# Swaps along a helical minibinder for an isochorismatase-like protein

Target, an isochorismatase-like domain-containing protein from Lactobacillaceae: MLKDVLVVIDVQYGLQKAYHFDQLVGAINQRIAAYHQAHHPVIFVQHNDDTMIYDNHDWQLVANLQRQANDRVILKYHSDPFFQTGLAAVLHDFGANTVEVCGLQTEYCIDSSLRVGHDLGFQMAIIQGLDSTLDAPDLTAQQIIKHHEHIWAGTFAEVLPKTVLEADSQ

Starting binder, 72 residues: DPRKAFLRRIRKRLGLDEKEAKELEEAAEGLNMSEIMEAVNAAQDVLQKPDMTEEDKKEAYEKILEAFRKLR

Folding the sequences together gives this model.
């Protein structure tokens, strides 16, 4: 079931080596299309750091991401997409109570968005597998993804089954 | 300095002349990167356009400058 707003986090060239990145972008595009067809807002968050520098190649949203010109893009410099970005105010302006998140990285920007959004009073959701990351020295990306999705479920966010992706694509 | 790198990129994207760029840097003095991003987000309705007109660039510049001054 669609939520009030979709927030697409950090789908940028600088993160394209993340686990199954191309599959992730495809699934995210399918979800974006469902939100656009239902006339629900889609917001993009775009990270800035020492390598993803404003307007350089690595900073760009990947070209095949299905963003429409009217979809809001919010810039950030910290992992938490709510921190000093105005994202909460934008969500409130849309009248959003339920917020779905997808994108990168599972253990950084996605994790903080779900926990902070929960604490701010939003009902947060994510579709299983619509988050990804890189291998860490001691854990694979798959282990990081599965572990975080397990923690989120029922505590910080609703973790929706991946079958929702096809069910909402009519 | 990440602030100076960011402001150089804004200058390039908006096509700012030397005077405009200097004003922007001076207005951003004392702001941290989060405050700079918050101010820049105030102009994102214009900045996020793929093909800004010259009028768009001027509007974005003025919005950013105003937001920096309010945060200071």
């Amino acid at each position: 079931m669609l939520k009030d707003v979709l927030v697409v986090i950090d789908v940028q060239y600088g993160l394209q080596k993340a686990y199954h990145f191309d599959q992730l972008v495809g699934a995210i595009n399918q979800r974006i299309a469902a939100y656009h067809q239902a006339h629900h807002p889609v917001i993009f968050v775009q990270h800035n750091d020492d390598t993803m520098i404003y307007d350089n190649h690595d900073w760009q949203l990947v070209a095949n991401l299905q963003r429409q010109a009217n979809d809001r893009v919010i810039l950030k410099y910290h992992s938490d997409p709510f921190f000093q970005t105005g994202l909460a105010a934008v969500l409130h302006d849309f009248g959003a109570n339920t917020v779905e998140v997808c994108g990168l990285q599972t253990e950084y920007c996605i994790d903080s968005s779900l926990r902070v959004g929960h604490d701010l009073g939003f009902q947060m959701a994510i579709i299983q597998g619509l988050d990804s990351t890189l291998d860490a020295p001691d854990l694979t990306a798959q282990q990081i993804i599965k572990h975080h999705e397990h923690i989120w479920a029922g505590t910080f966010a609703e973790v929706l089954p991946k079958t929702v992706l096809e069910a909402d694509s009519q | 300095d990440p602030r100076k790198a960011f402001l150089r990129r804004i200058r390039k994207r908006l096509g700012l002349d030397e005077k405009e760029a200097k004003e922007l840097e001076e207005a951003a003095e004392g702001l941290n990167m989060s405050e700079i991003m918050e101010a820049v987000n105030a102009a994102q309705d214009v900045l996020q356009k793929p093909d800004m007109t010259e009028e768009d660039k001027k509007e974005a510049y003025e919005k950013i400058l105003e937001a920096f001054r309010k945060l200071r």

The site is the target's V73–K76 strand and the loops around it. Binder helix 1 gathers F6, R9, I10 and R13 around target Y54. On helix 3, N41, Q44 and Q48 hydrogen-bond to the target's backbone, while M33, S34, M37 and E38 cover the area around target Y77 and Q84. All structures and outcomes here are computed, and none has been confirmed by experiment.

## The Y54 loop and the strand backbone

The first candidate carries F6K and is predicted to bind much more weakly than the start. Binder F6 rests against target Y54, and with lysine there the binder cannot be placed reliably. A flexible, charged side chain is probably a poor substitute for a ring beside that tyrosine.

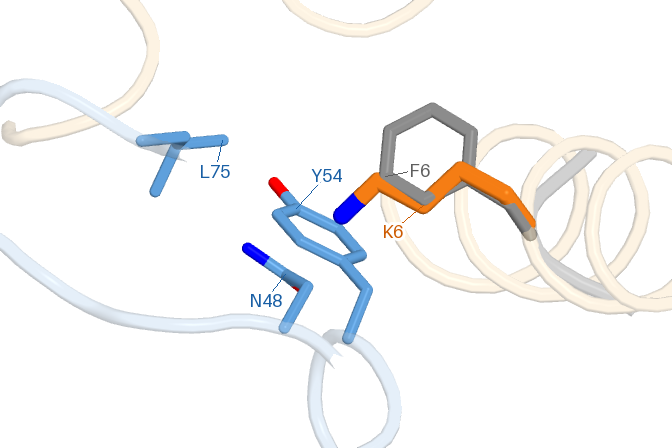
F6K is overlaid on the earlier pose near target N48, Y54 and L75, with the old side chain gray, the new one orange and target residues blue. In every panel, a dashed line is a polar contact in that particular model; the description keeps to bonds found in a majority of the models.

With Q48A, on helix 3, predicted binding is greatly reduced. The glutamine hydrogen-bonds to the backbone of target A69, D71 and V73, whereas alanine only grazes target R67 and V73. Losing the amide and its reach is the likely cost.

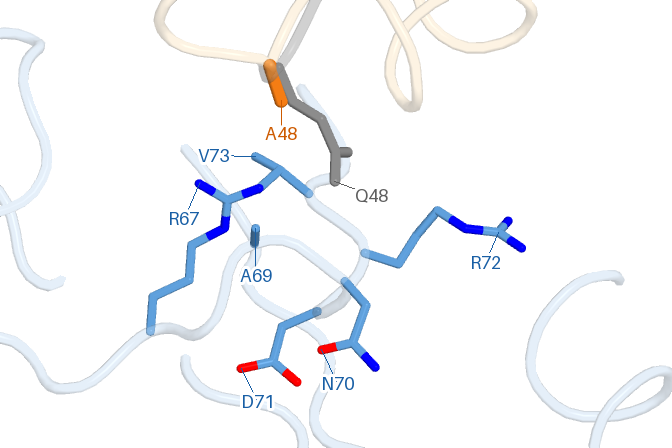
Q48A is shown beside target R67, A69, D71 and V73.

The helix 1 swap R9Y sharply reduces predicted binding. Tyrosine keeps the arginine's contact with target Y54 and adds target D55, but binder I10 and R13 both lose their hold on Y54. The new ring may make its contacts at its neighbors' expense.

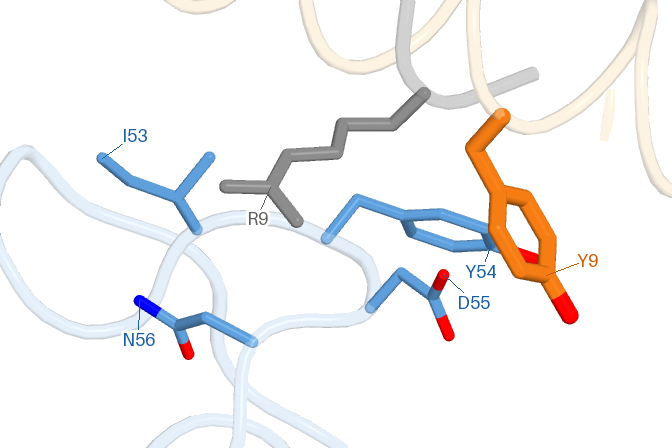
R9Y is shown with target I53, Y54, D55 and N56.

The N41W candidate is predicted to bind far more weakly. In the middle of helix 3, asparagine lies against target I74 and L75 and hydrogen-bonds to the backbone of target L75 and T85. Tryptophan yields no dependable placement, plausibly because it is too bulky and cannot reproduce the amide's bonding.

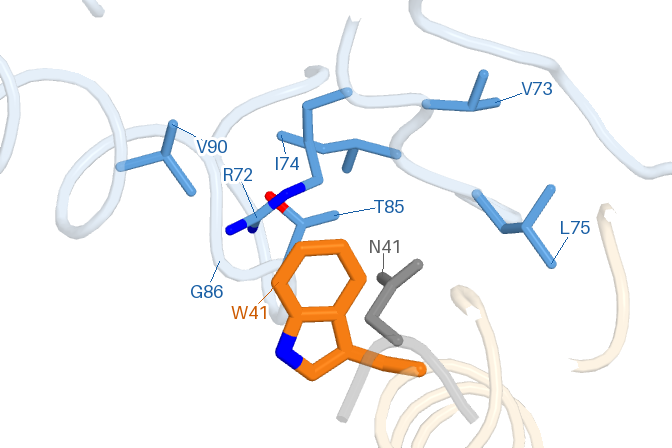
N41W is shown among target I74, L75, T85 and G86.

Back on helix 1, F6Y leaves predicted binding much reduced. The swap adds only a hydroxyl to the ring that meets target Y54, yet the binder's position becomes uncertain. Together with F6K, this suggests a spot that tolerates polar groups poorly.

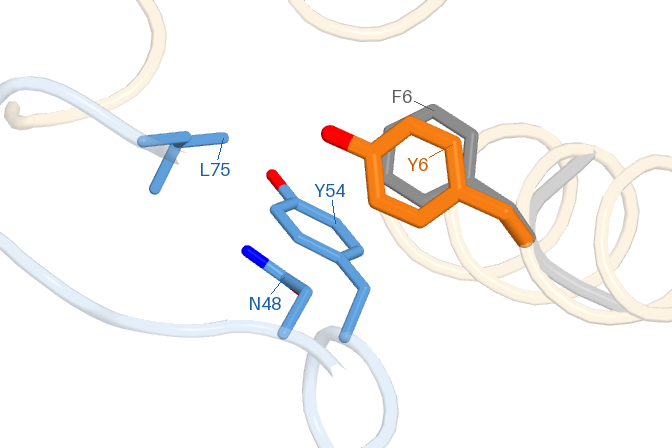
F6Y is laid onto the earlier pose beside target N48, Y54 and L75.

A candidate combining I10L, R13F, E38K and Q48A is predicted to bind much more weakly. The original residues touch target Y54, Q84 and the backbone around V73, and no reliable arrangement emerges for their replacements. Q48A is damaging alone and could account for the loss, so the other swaps cannot be judged. The start remains the running best.

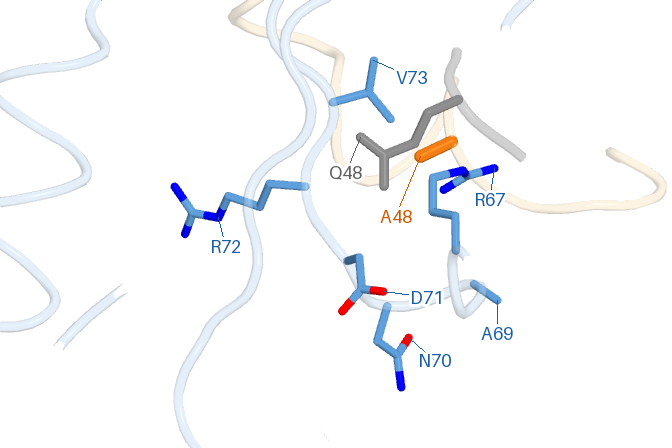
The Q48A swap of this candidate is shown with target A69, D71 and V73.

With R13K, predicted binding is improved. Lysine stays against target Y54, as arginine does, and adds a salt bridge to target D55, while binder S34 picks up target F83. The shorter side chain may place its charge better for the aspartate. R13K is carried forward in the new running best.

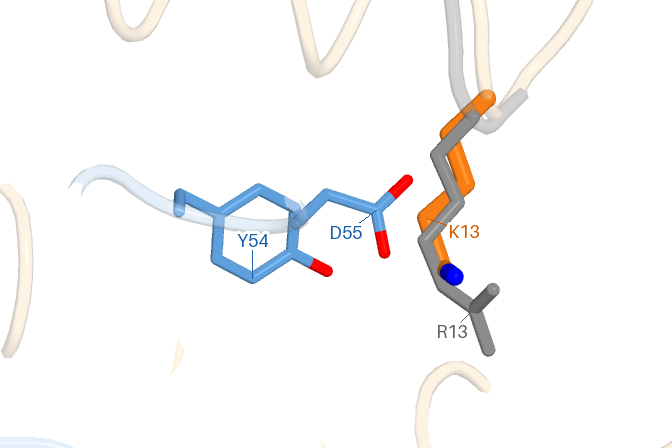
R13K is shown next to target Y54 and D55.

## The Y77–Q84 loop and neighboring contacts

Together, M33R, E35G, E38H and V40I greatly reduce predicted binding. In the running best, binder M33 leans on target Y77 and E38 on target Q84, while E35 and V40 only skim the surface. The candidate has no trustworthy docked position. Lost methionine packing or a helix loosened by glycine could contribute, but neither is isolated.

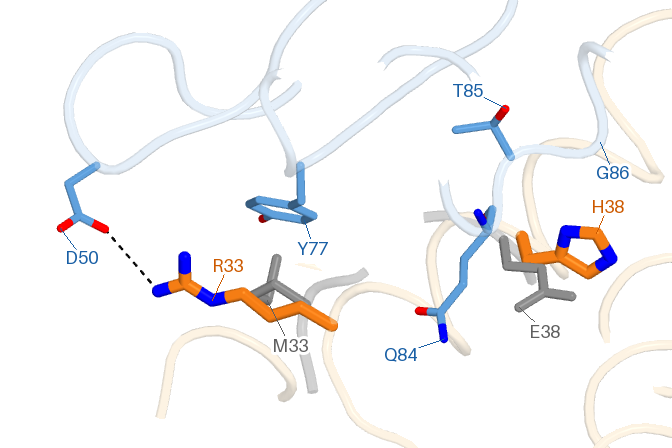
M33R and E38H are shown with target D50, Y77, Q84, T85 and G86.

Pairing K13E with S34R gives a candidate predicted to bind far more weakly. Its placement is unresolved, so only the old contacts offer clues. Glutamate puts a negative charge where lysine pairs with target D55, and arginine may crowd the spot where serine meets target F83 and Q84.

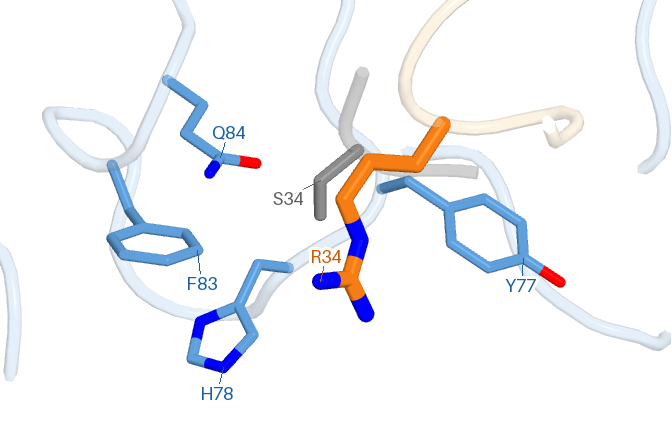
S34R is shown near target Y77, H78, F83 and Q84.

Predicted binding is strongly reduced by K13R, E38R, Q44H and M52T in combination. Binder R13 lacks the bridge to target D55 and hardly reaches Y54. Binder H44 touches target R72 and V73 without glutamine's backbone hydrogen bond, and binder N41 loses its bond to target T85. Binder R38 still meets target Q84, and loop position 52 has no lasting contact either way. The lost polar bonds are a plausible cause, though no single swap can be blamed.

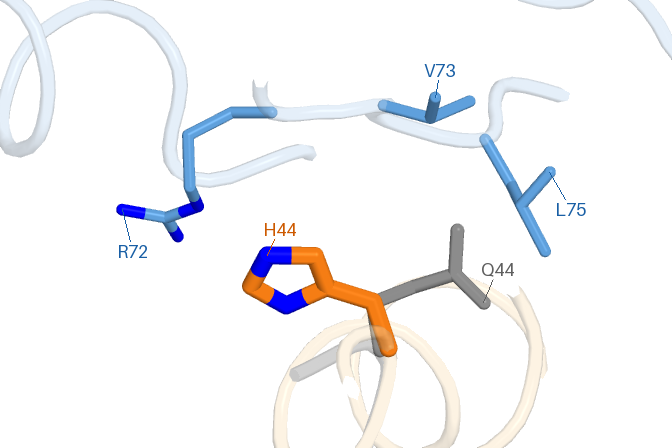
Q44H is shown against target R72, V73 and L75.

The candidate with F6E and K13G is predicted to bind much more weakly. The swaps remove side chains that flank target Y54, along with the bridge to target D55, and the binder finds no settled position. This fits the other polar swaps at position 6, although glycine may also destabilize helix 1.

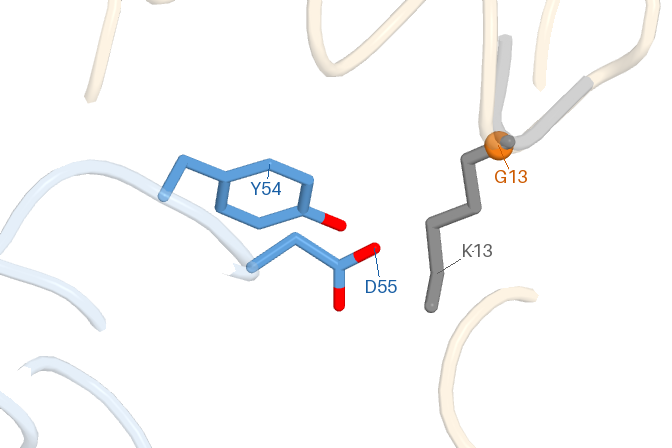
K13G is superimposed on the earlier pose beside target Y54 and D55.

## Along the V73–K76 strand

For Q48W, predicted binding is greatly reduced. Tryptophan lies against target V73 but gives up glutamine's hydrogen bonds to the backbone of target D71 and V73. Binder R9 and S34 also lose target N56 and F83, respectively. Since both a small and a large replacement fare badly, the amide appears to matter more than size.

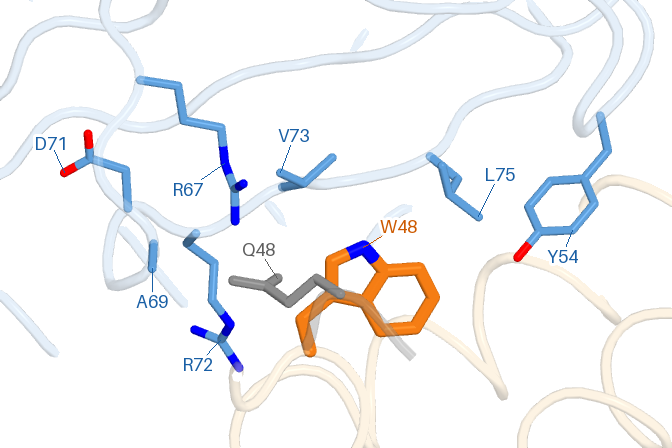
Q48W is shown with target A69, D71, R72 and V73.

M37T reduces predicted binding, though less severely. Methionine spans target N48, L75, K76 and Y77, of which threonine keeps only L75 and K76, and binder S34 loses target F83. The short, branched side chain seems unable to cover the whole patch.

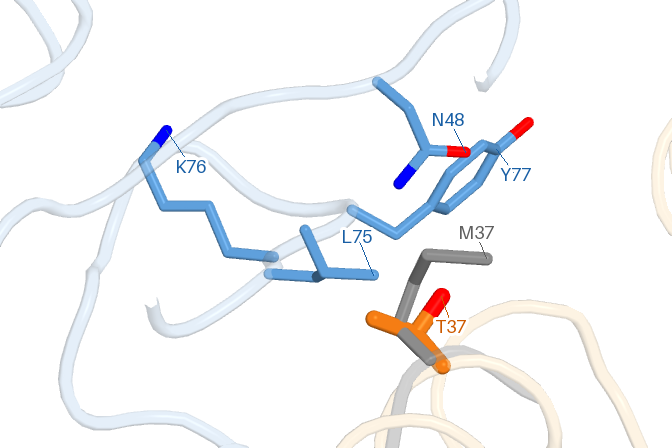
M37T is shown among target N48, L75, K76 and Y77.

With E35T and M37W, the binder is predicted to bind far more weakly. Position 35 only brushes target Q84 before and after. Tryptophan reaches target Y54 but loses K76, and binder S34 comes away from target F83 and Q84. The rigid ring may shift helix 3, though a contribution from E35T cannot be excluded. The running best still carries only R13K.

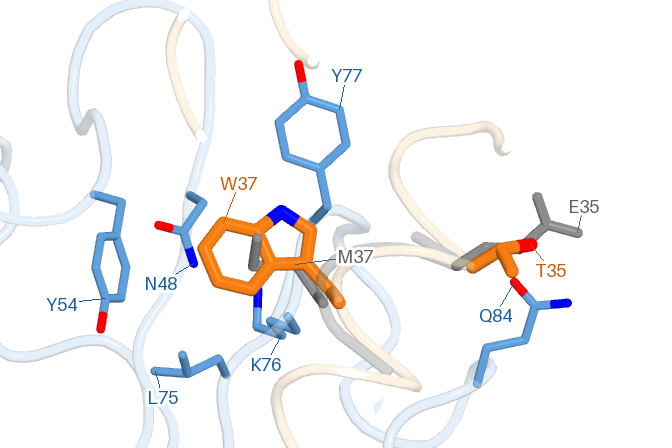
M37W and E35T are shown with target N48, Y54, L75, K76, Y77 and Q84.

## The D50–D55 and Q84–G86 loops

The candidate with R3K and A5R is predicted to bind more tightly. Position 3 makes no lasting contact with either side chain. At position 5, alanine scarcely reaches target I53, whereas arginine lies against it and forms a salt bridge with target D50. Binder R9 also gains target I53. The contacts point to A5R, but it is not tested alone, and both swaps enter the running best.

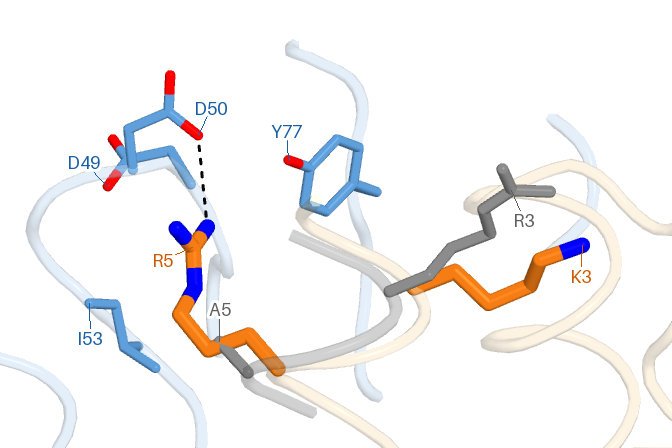
A5R and R3K are shown with target D49, D50, I53 and Y77.

Predicted binding is improved when R9N, I10L, N32T and E38F are made together. Binder N9 keeps contact with target Y54 and hydrogen-bonds to its backbone, while giving up target I53. Binder L10 meets Y54 as isoleucine does, and binder loop position 32 still only grazes target Q84. Binder F38 extends the glutamate's contact with target Q84 across T85 and G86. The new hydrogen bond and the broader packing may both help, and all four swaps are kept.

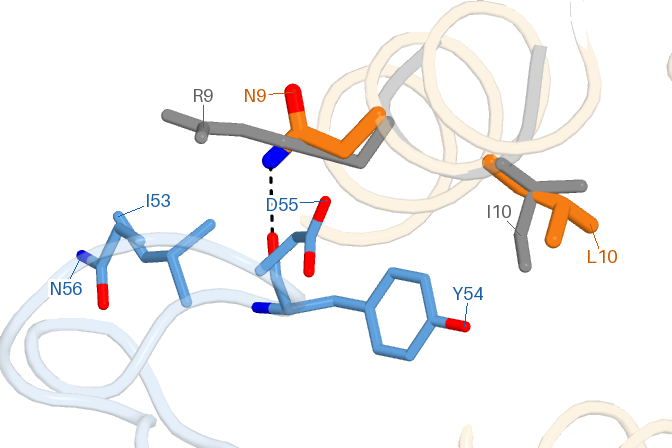
R9N and I10L are shown beside target I53, Y54, D55 and N56.

## The whole interface

The overall best carries R3K, A5R, R9N, I10L, R13K, N32T and E38F. It is predicted to bind much more tightly than the start, with a confidently modelled interface.

Final binder: DPKKRFLRNLRKKLGLDEKEAKELEEAAEGLTMSEIMFAVNAAQDVLQKPDMTEEDKKEAYEKILEAFRKLR

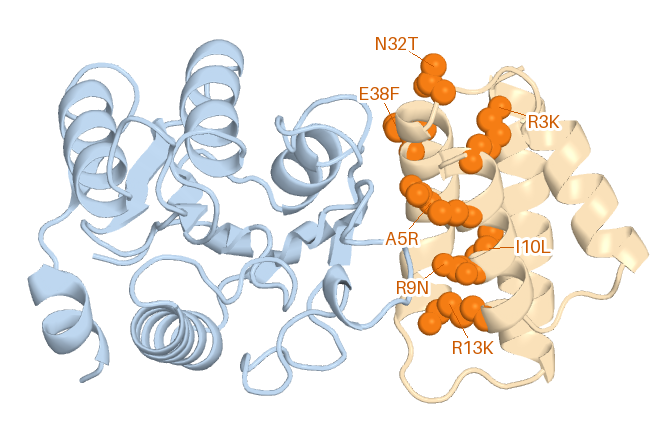
The final complex is shown with the target pale blue, the binder pale orange and the side chains that differ from the start as orange spheres.

The predictions favor a binder that meets the target's strand backbone with amide side chains, at N41, Q48 and, on less direct evidence, Q44. Beside them, position 37 suits a long, flexible, nonpolar residue such as methionine, lying across target L75 to Y77. Binder M33, a small S34 and an aromatic F38 cover the adjoining loop, although these positions are only varied alongside others.

On helix 1, the favored arrangement surrounds target Y54 with phenylalanine at 6, an aliphatic residue at 10 and an asparagine at 9 that reaches the backbone. Binder R5 and K13 flank this cluster and pair with target D50 and D55, with only the lysine supported by a single swap.

The predictions argue against polar groups at binder position 6, tyrosine at 9, shortening 37, and trading backbone hydrogen bonds for aromatic bulk. The candidates with improved predicted binding all add contacts to the target's loops while leaving the strand-binding amides in place.